The target is a bacterial cupin type-1 domain-containing protein.

Target sequence: MTGELIIETFEAVAWKDFPHAPGVQYVDVEGSIFSPGPFLARVRFGAGMETRPHAHKAPFVDRNTVISGTLHVGIGDTFDRSKGVAVHAGGVVAIPPGMPHFAWSDEETVVHVHGEGPWISNA

Starting nanobody, numbered sequentially along the chain: QVQLVESGGGLVQPGGSLRLSCAASGFTSSPIIMGWYRQAPGKQRELVARFIFDGNTDYADSVKGRFTISGDNAKNTVYLQMNSLKPEDTAVYYCNALALRRGYLFESDDYWGQGTQVTVSS

Here is the predicted structure of the unmutated complex.
Amino acid sequence: MTGELIIETFEAVAWKDFPHAPGVQYVDVEGSIFSPGPFLARVRFGAGMETRPHAHKAPFVDRNTVISGTLHVGIGDTFDRSKGVAVHAGGVVAIPPGMPHFAWSDEETVVHVHGEGPWISNA
Amino acid sequence: QVQLVESGGGLVQPGGSLRLSCAASGFTSSPIIMGWYRQAPGKQRELVARFIFDGNTDYADSVKGRFTISGDNAKNTVYLQMNSLKPEDTAVYYCNALALRRGYLFESDDYWGQGTQVTVSS
């Protein structure tokens, strides 16, 4: 357990762009989305973002808290908008390791992602 | 064809220094993580250091303070400066690169170099 005090107000956000995923940006609050260990990141998804169905390797639990906008999340191996659940601001989703899922946003959507990393490259 | 080319290995005395380089070519999308692993005879391959495209780095505990990884994103090249070398650092050092598939956050491919020998001996 790190035990370090972290205070982040987001008064000025130094967004980093995801490589090869236009319209996706992030800032690391704790740790790194690419590294092992505890992490917390704020992630901005542009309008029209979607993921292909994927699953994360154990023991990672994919925890998202929606800060603004709406994150649509579906479970399964096939992208199918009719199976999505809208997670509005204030909502949370925690996806177990090994569970195939997909997501999309129809408007700019900001989330906090947190857990034991890595988040990216854990597929 | 994707290629990772390591250089800079060799024989050095304890306490000495070496600088390894790994140049990546043939990628459709630039690697997001490049790094070094090592494998000594009879041992499992272990992480040494990783350089993430955003400037963040990871190190194995056994090399912290002695090794420094750095990258040149414009050249798709990563460097490992190895100082205060010890006999236990003797191993084949492998370059590794992780590249995201274009347009996807979670689909990636791993690539490995052929390795370069580092020997620390009196």

All structures and binding outcomes described here are computational estimates, and none has been measured.

The first trial introduces p.Ser30Gly and p.Phe53Leu into the binder, and the modelled interaction gets weaker. In the starting design, Ser30 of CDR1 makes a backbone hydrogen bond to target His20, while Phe53 of CDR2 rests against target Pro19 and Phe34. The variant cannot be placed reliably, so its contacts are unknown. Leucine may cover these target rings less well than phenylalanine, or glycine may loosen the loop. The starting design is retained.

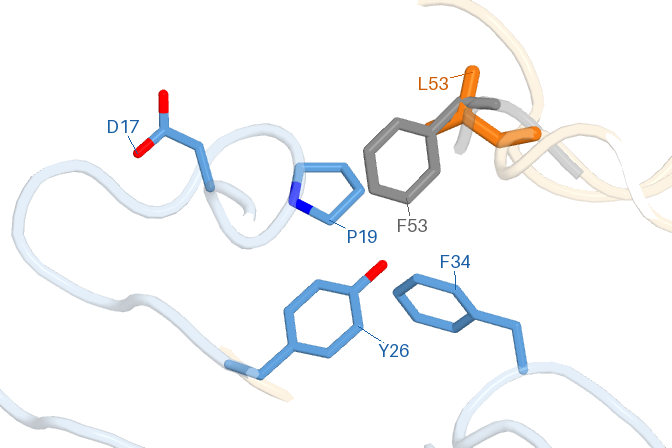
Binder substitution p.Phe53Leu, with the old side chain gray, the new one orange and target residues, including Pro19, Tyr26 and Phe34, blue. These views use one predicted model apiece and draw its polar contacts as dashes; the text follows the consensus of the predictions, so the two can differ.

The second trial combines p.Asn56His with p.Arg102Glu and is predicted to improve binding. Binder Asn56 only grazes target Ser32, whereas the larger histidine ring packs against it. In CDR3, Arg102 has marginal contact with target His20, but Glu102 both lies against it and hydrogen bonds to it, plausibly because a carboxylate is a good acceptor for an imidazole donor. Either change could supply the gain, and both are carried forward.

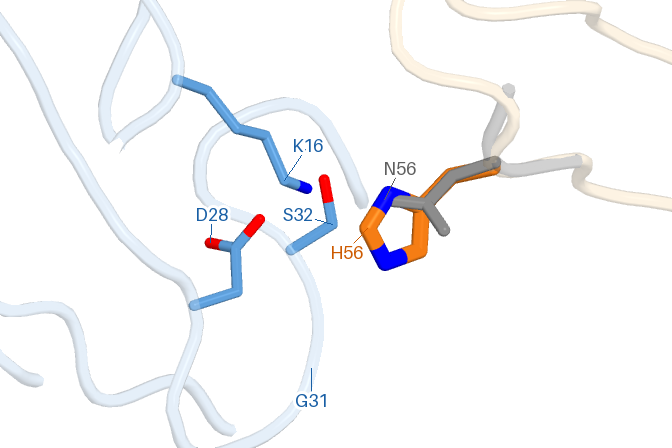
Binder substitution p.Asn56His, shown with target Lys16, Asp28, Gly31 and Ser32.

With p.Phe53Ser, p.His56Asn and p.Leu98Glu, the third trial gives a much poorer predicted binder than the best design so far. Beforehand, binder Phe53 contacts target Pro19, Tyr26 and Phe34, binder His56 meets target Ser32, and binder Leu98 just reaches target Asn122. No dependable complex emerges afterwards. A small polar serine is unlikely to replace a phenyl ring on this largely aromatic patch, although its effect is not isolated. All three substitutions are discarded.

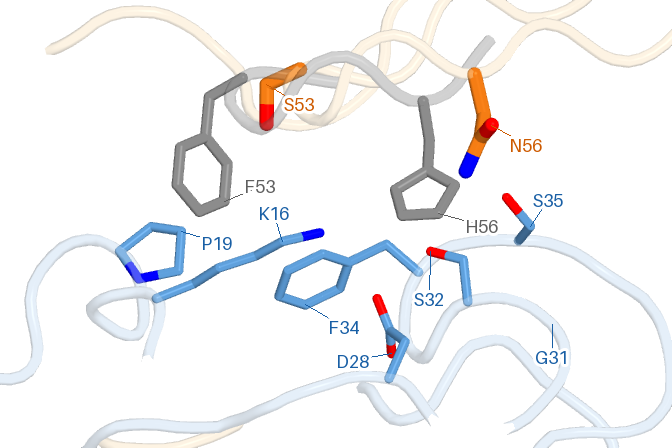
Binder substitutions p.His56Asn and p.Phe53Ser, with target residues including Pro19, Ser32 and Phe34.

The fourth trial makes p.Ser29Gly, p.Ile32Tyr and p.Leu98Trp, and predicted affinity is far lower. In the best design so far, Ser29 leans on target His20, Ile32 sits against target Pro19 and Phe34, and Leu98 skims target Asn122. The two large aromatic replacements may crowd the interface, but the variant's position is too uncertain to confirm this, and it is dropped.

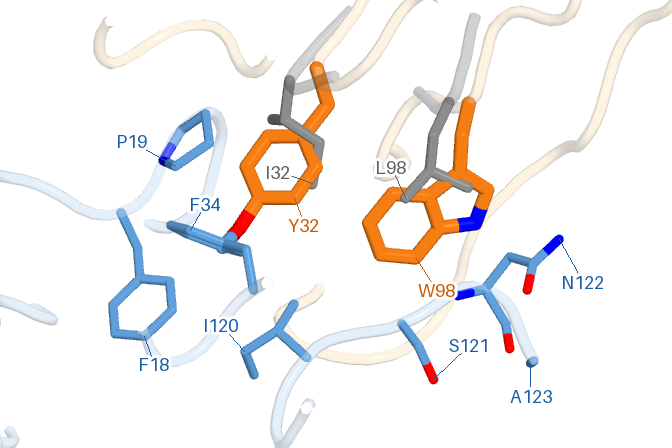
Binder substitutions p.Ile32Tyr and p.Leu98Trp, with target residues including Pro19, Phe34 and Asn122.

In the fifth trial, p.Ser30Leu and p.Ile52Leu are together predicted to be strongly deleterious and are not kept. They alter the binder residues that provide, respectively, a backbone hydrogen bond to target His20 and packing against target Phe34, and they leave no credible binding orientation. Leucine and isoleucine differ only in branching, so any contribution from binder position 52 probably reflects shape rather than hydrophobicity.

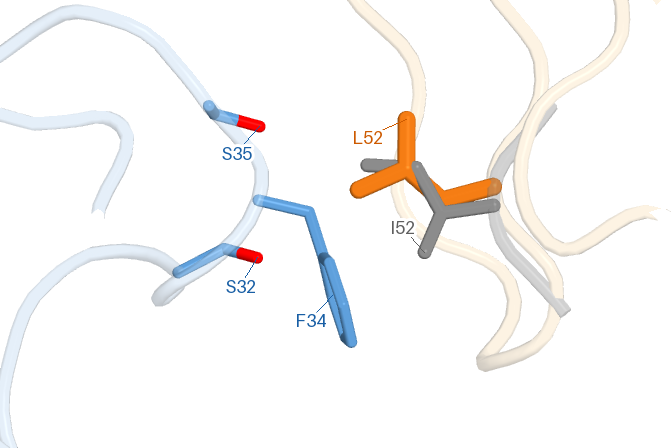
Binder substitution p.Ile52Leu, shown with target Ser32, Phe34 and Ser35.

The sixth trial pairs p.Asp54Ile with p.Glu107Gln, and the modelled interaction gets much weaker. Binder Asp54 forms a salt bridge with target Lys16 and a hydrogen bond to target Tyr26, despite lying near the like charge of target Asp28. Binder Glu107 packs against target Arg52 and pairs with its charge. The new contacts are unresolved, but neither neutral replacement can form a salt bridge, a loss that may outweigh any relief from repulsion. Both acidic residues stay.

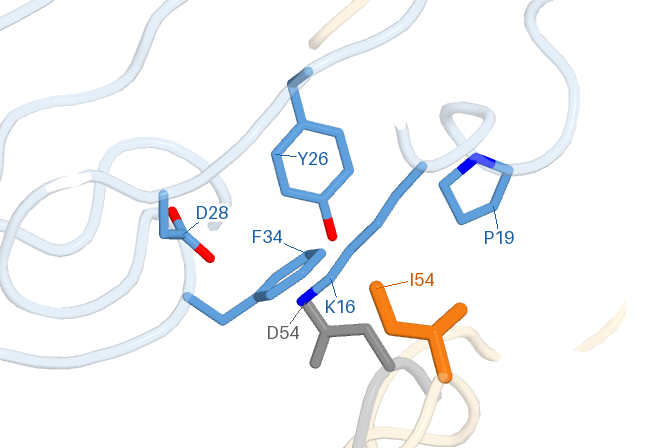
Binder substitution p.Asp54Ile, with target residues including Lys16, Tyr26 and Asp28.

Substitutions p.Leu105Phe and p.Asp110Leu, in the seventh trial, are predicted to impair binding severely. Binder Leu105 nestles against target Phe18 and Val24, while binder Asp110 brushes target Asn122 and Ala123. Phenylalanine may be too bulky for the first site, and leucine gives up polar character at the second. Without a trustworthy model of the complex these remain inferences, and the pair is set aside.

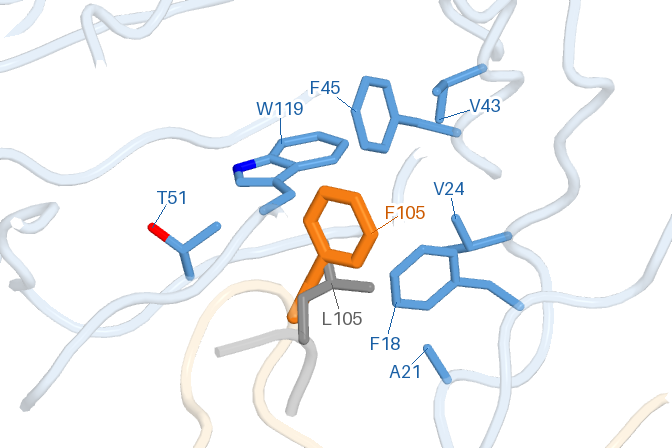
Binder substitution p.Leu105Phe, with target residues including Phe18, Val24 and Trp119.

The eighth trial introduces p.Phe53Tyr, p.Tyr104Gln and p.Phe106Val, yielding a far poorer predicted binder. The first adds a hydroxyl to the ring lying on target Pro19, Tyr26 and Phe34, and the second removes the ring beside target Arg52. The third shrinks binder Phe106, which spans target Thr51, His54, His56, Trp119 and Ile120. Valine probably cannot fill that broad site, though the variant has no well-defined placement to show it. None of the three is adopted.

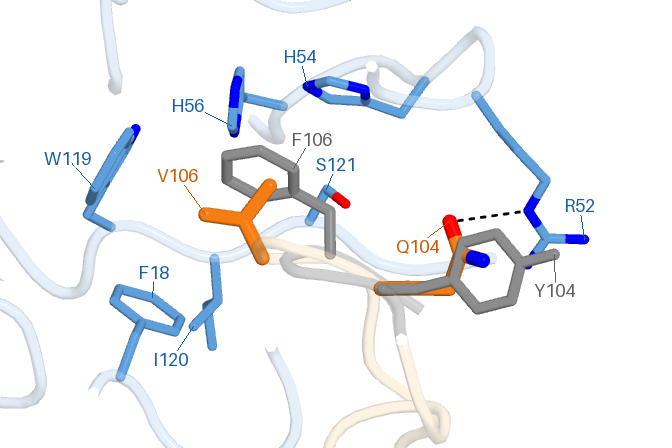
Binder substitutions p.Phe106Val and p.Tyr104Gln, with target residues including Arg52, His54 and Trp119.

For the ninth trial, comprising p.Asp54Leu, p.His56Arg and p.Asp58Ser, predicted affinity is much lower. The original binder residues form a polar group in CDR2: Asp54 bonds to target Lys16 and Tyr26, His56 rests on target Ser32, and Asp58 hydrogen bonds to target Ser35. No convincing arrangement is found for their replacements. Disturbing several polar contacts at once is a plausible cause, and the best design so far is unchanged.

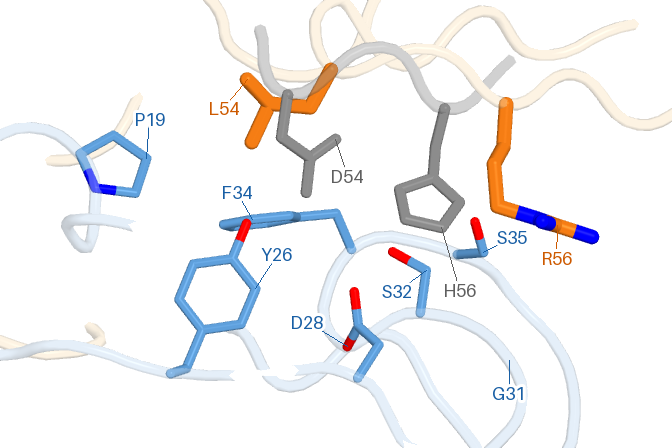
Binder substitutions p.Asp54Leu and p.His56Arg, with target residues including Tyr26, Asp28 and Ser32.

The tenth trial tests p.Ile32Val, p.Phe53Asn and p.His56Asn, a combination predicted to be highly deleterious. Binder Ile32 and Phe53 share the surface of target Pro19 and Phe34, and binder His56 contacts target Ser32. Every replacement is smaller, and asparagine at binder position 53 also offers an amide to a mostly nonpolar patch. Lost packing is thus a reasonable explanation, although the new geometry is undetermined. The variant is rejected.

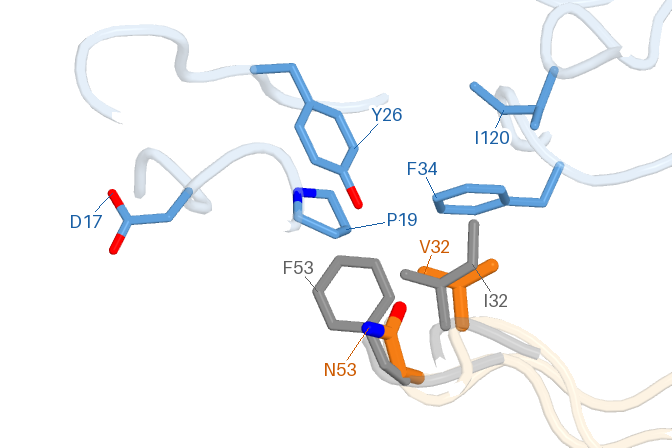
Binder substitutions p.Ile32Val and p.Phe53Asn, with target residues including Pro19, Tyr26 and Phe34.

After p.Leu100Val and p.Glu107Met in the eleventh trial, the modelled interaction gets weaker. Binder Leu100 contacts target Phe18, whereas valine meets target His20 instead. Binder Met107 lies against target His54, giving up the glutamate's packing and salt bridge with target Arg52. Elsewhere, binder His56 loses its contact with target Ser32. The new packing apparently fails to repay these losses, and neither substitution is kept.

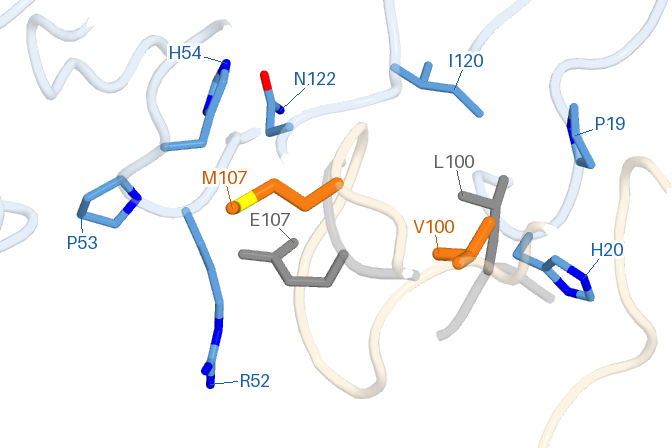
Binder substitutions p.Leu100Val and p.Glu107Met, with target residues including His20, Arg52 and His54.

The twelfth trial, with p.Leu98Ile, p.Arg101Lys and p.Phe106Ile, is predicted to impair binding greatly. Binder Leu98 and Arg101 make only glancing contact with target Asn122 and His20, respectively, whereas binder Phe106 is extensively engaged around target His54 and Trp119. Loss of that ring is the likeliest cause, suggesting that hydrophobicity alone does not suffice there. The variant cannot be positioned with confidence and is discarded.

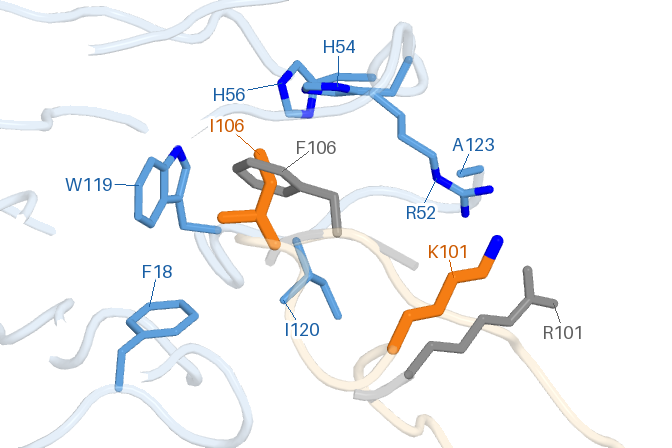
Binder substitutions p.Phe106Ile and p.Arg101Lys, with target residues including His54, His56 and Trp119.

In the thirteenth trial, p.Ile33Pro and p.Tyr104Ile produce a much poorer predicted binder. Binder Ile33 ordinarily touches target Phe34, and binder Tyr104 lies along target Arg52, but the replacements yield no reliable complex. Proline removes a backbone amide hydrogen and may distort the end of CDR1, while the β-branched isoleucine may fit CDR3 poorly. Neither is carried forward.

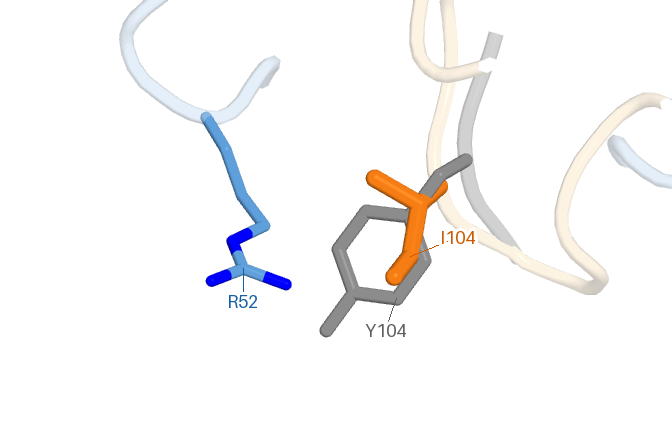
Binder substitution p.Tyr104Ile, shown with target Arg52.

The fourteenth trial makes p.Ser29Asn and p.Ser30Pro, and predicted affinity is higher. Binder Asn29 packs against target His20 as the serine does, while binder Pro30 loses the backbone hydrogen bond to that residue and scarcely contacts it. These contacts do not explain the gain, although proline might steady CDR1 in a suitable conformation. The hydrogen bond appears dispensable, and both substitutions enter the best design so far.

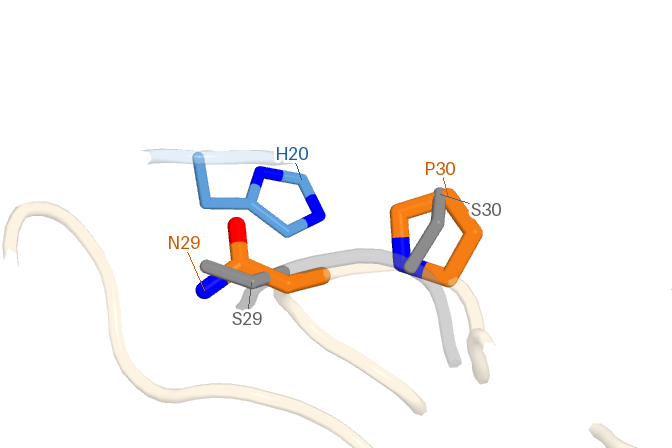
Binder substitutions p.Ser29Asn and p.Ser30Pro, shown with target His20.

Together, p.Ile32Val, p.Leu98Glu and p.Tyr104Leu in the fifteenth trial are predicted to be beneficial. Binder Val32 preserves the contacts with target Pro19 and Phe34, while binder position 98 goes from packing against target Ser121 to lightly touching target Asn122. Binder Tyr104 lies against target Arg52 and hydrogen bonds to it. Its replacement instead packs among target Phe18, Met49 and Thr51, a largely nonpolar setting suited to leucine, and bonds to target Arg52 backbone to backbone.

The binder also shifts on the target. Its Glu102 gains a backbone hydrogen bond to target Arg52, and its Leu105 moves from target Phe18 and Val24 to target Arg52 and His54. This rearrangement of CDR3 may underlie the gain, but no single substitution can be credited. All three are kept. Since binder Glu98 and Val32 are tolerated here, the losses in the third and tenth trials more plausibly stem from the accompanying CDR2 changes.

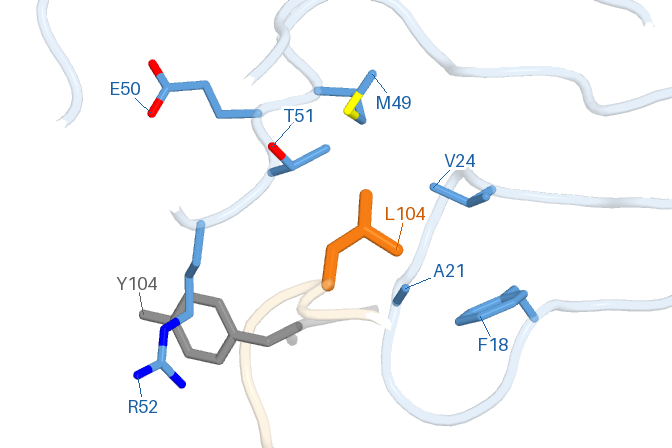
Binder substitution p.Tyr104Leu, with target residues including Phe18, Met49, Thr51 and Arg52.

The sixteenth trial combines p.Arg50Gly with p.Phe106Asp, and the modelled interaction gets far weaker. Binder Arg50 hydrogen bonds to the backbone of target Phe34, and binder Phe106 sits among target Phe18, Thr51, His54, His56, Trp119 and Ile120. No clear binding mode remains afterwards. Glycine removes the donor side chain, and burying aspartate in the ring's place would probably be costly. The pair is rejected.

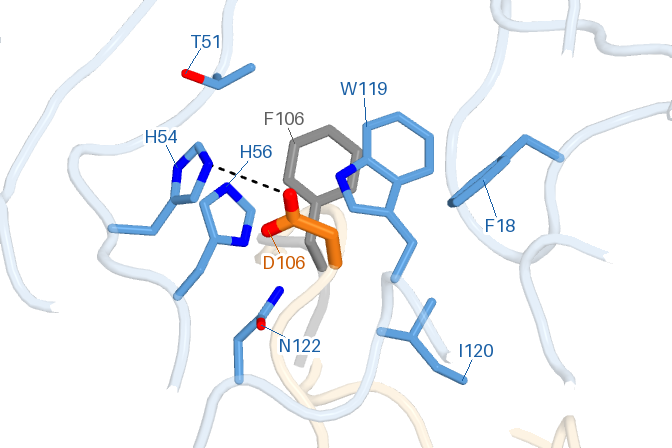
Binder substitution p.Phe106Asp, with target residues including Phe18, His54, Trp119 and Ile120.

The best design overall comes from the fifteenth trial and carries p.Ser29Asn, p.Ser30Pro, p.Ile32Val, p.Asn56His, p.Leu98Glu, p.Arg102Glu and p.Tyr104Leu. It is a far better predicted binder than the starting nanobody, and its interface is modelled with moderate confidence.

Final sequence: QVQLVESGGGLVQPGGSLRLSCAASGFTNPPVIMGWYRQAPGKQRELVARFIFDGHTDYADSVKGRFTISGDNAKNTVYLQMNSLKPEDTAVYYCNAEALREGLLFESDDYWGQGTQVTVSS

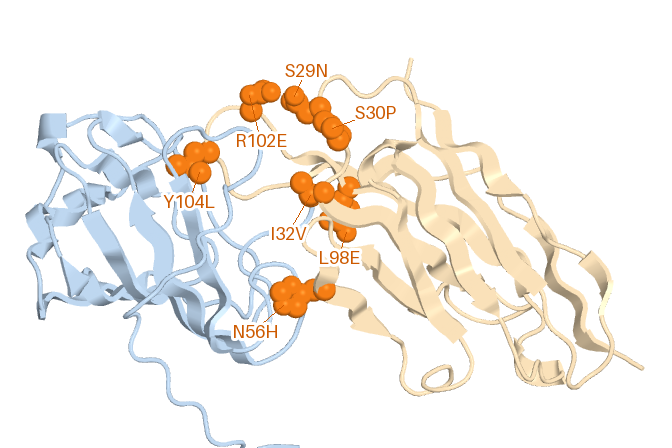
The whole final complex, with the target pale blue, the binder pale orange and side chains that differ from the start as orange spheres.

The predictions favor a binder that covers two largely nonpolar regions of this target. Target Pro19 and Phe34 are served by aliphatic side chains at binder positions 32, 33, 52 and 100, together with phenylalanine at 53. The region around target Phe18, Thr51, His54 and Trp119 takes phenylalanine at binder position 106, supported by leucines at 104 and 105. Backbone hydrogen bonds tie binder residues 102 to 104 to target Arg52, and binder Ser108 to target Ser121 and Ala123, so the shape of CDR3 probably matters as well.

Around these regions, the favored binder offers Asp54 to target Lys16 and Tyr26, Arg50 to the backbone of target Phe34, Asp58 to target Ser35 and Asp110 to target Asn122. It also places His56 against target Asp28 and Ser32, and Asn29, followed by proline, beside target His20. Because every trial changes several residues, preferences at single positions remain inferences. Within that limit, the predictions argue against replacing binder Phe53 or Phe106, removing the charge of binder Asp54 or Glu107, and introducing bulky aromatic side chains at binder positions 32, 98 or 105.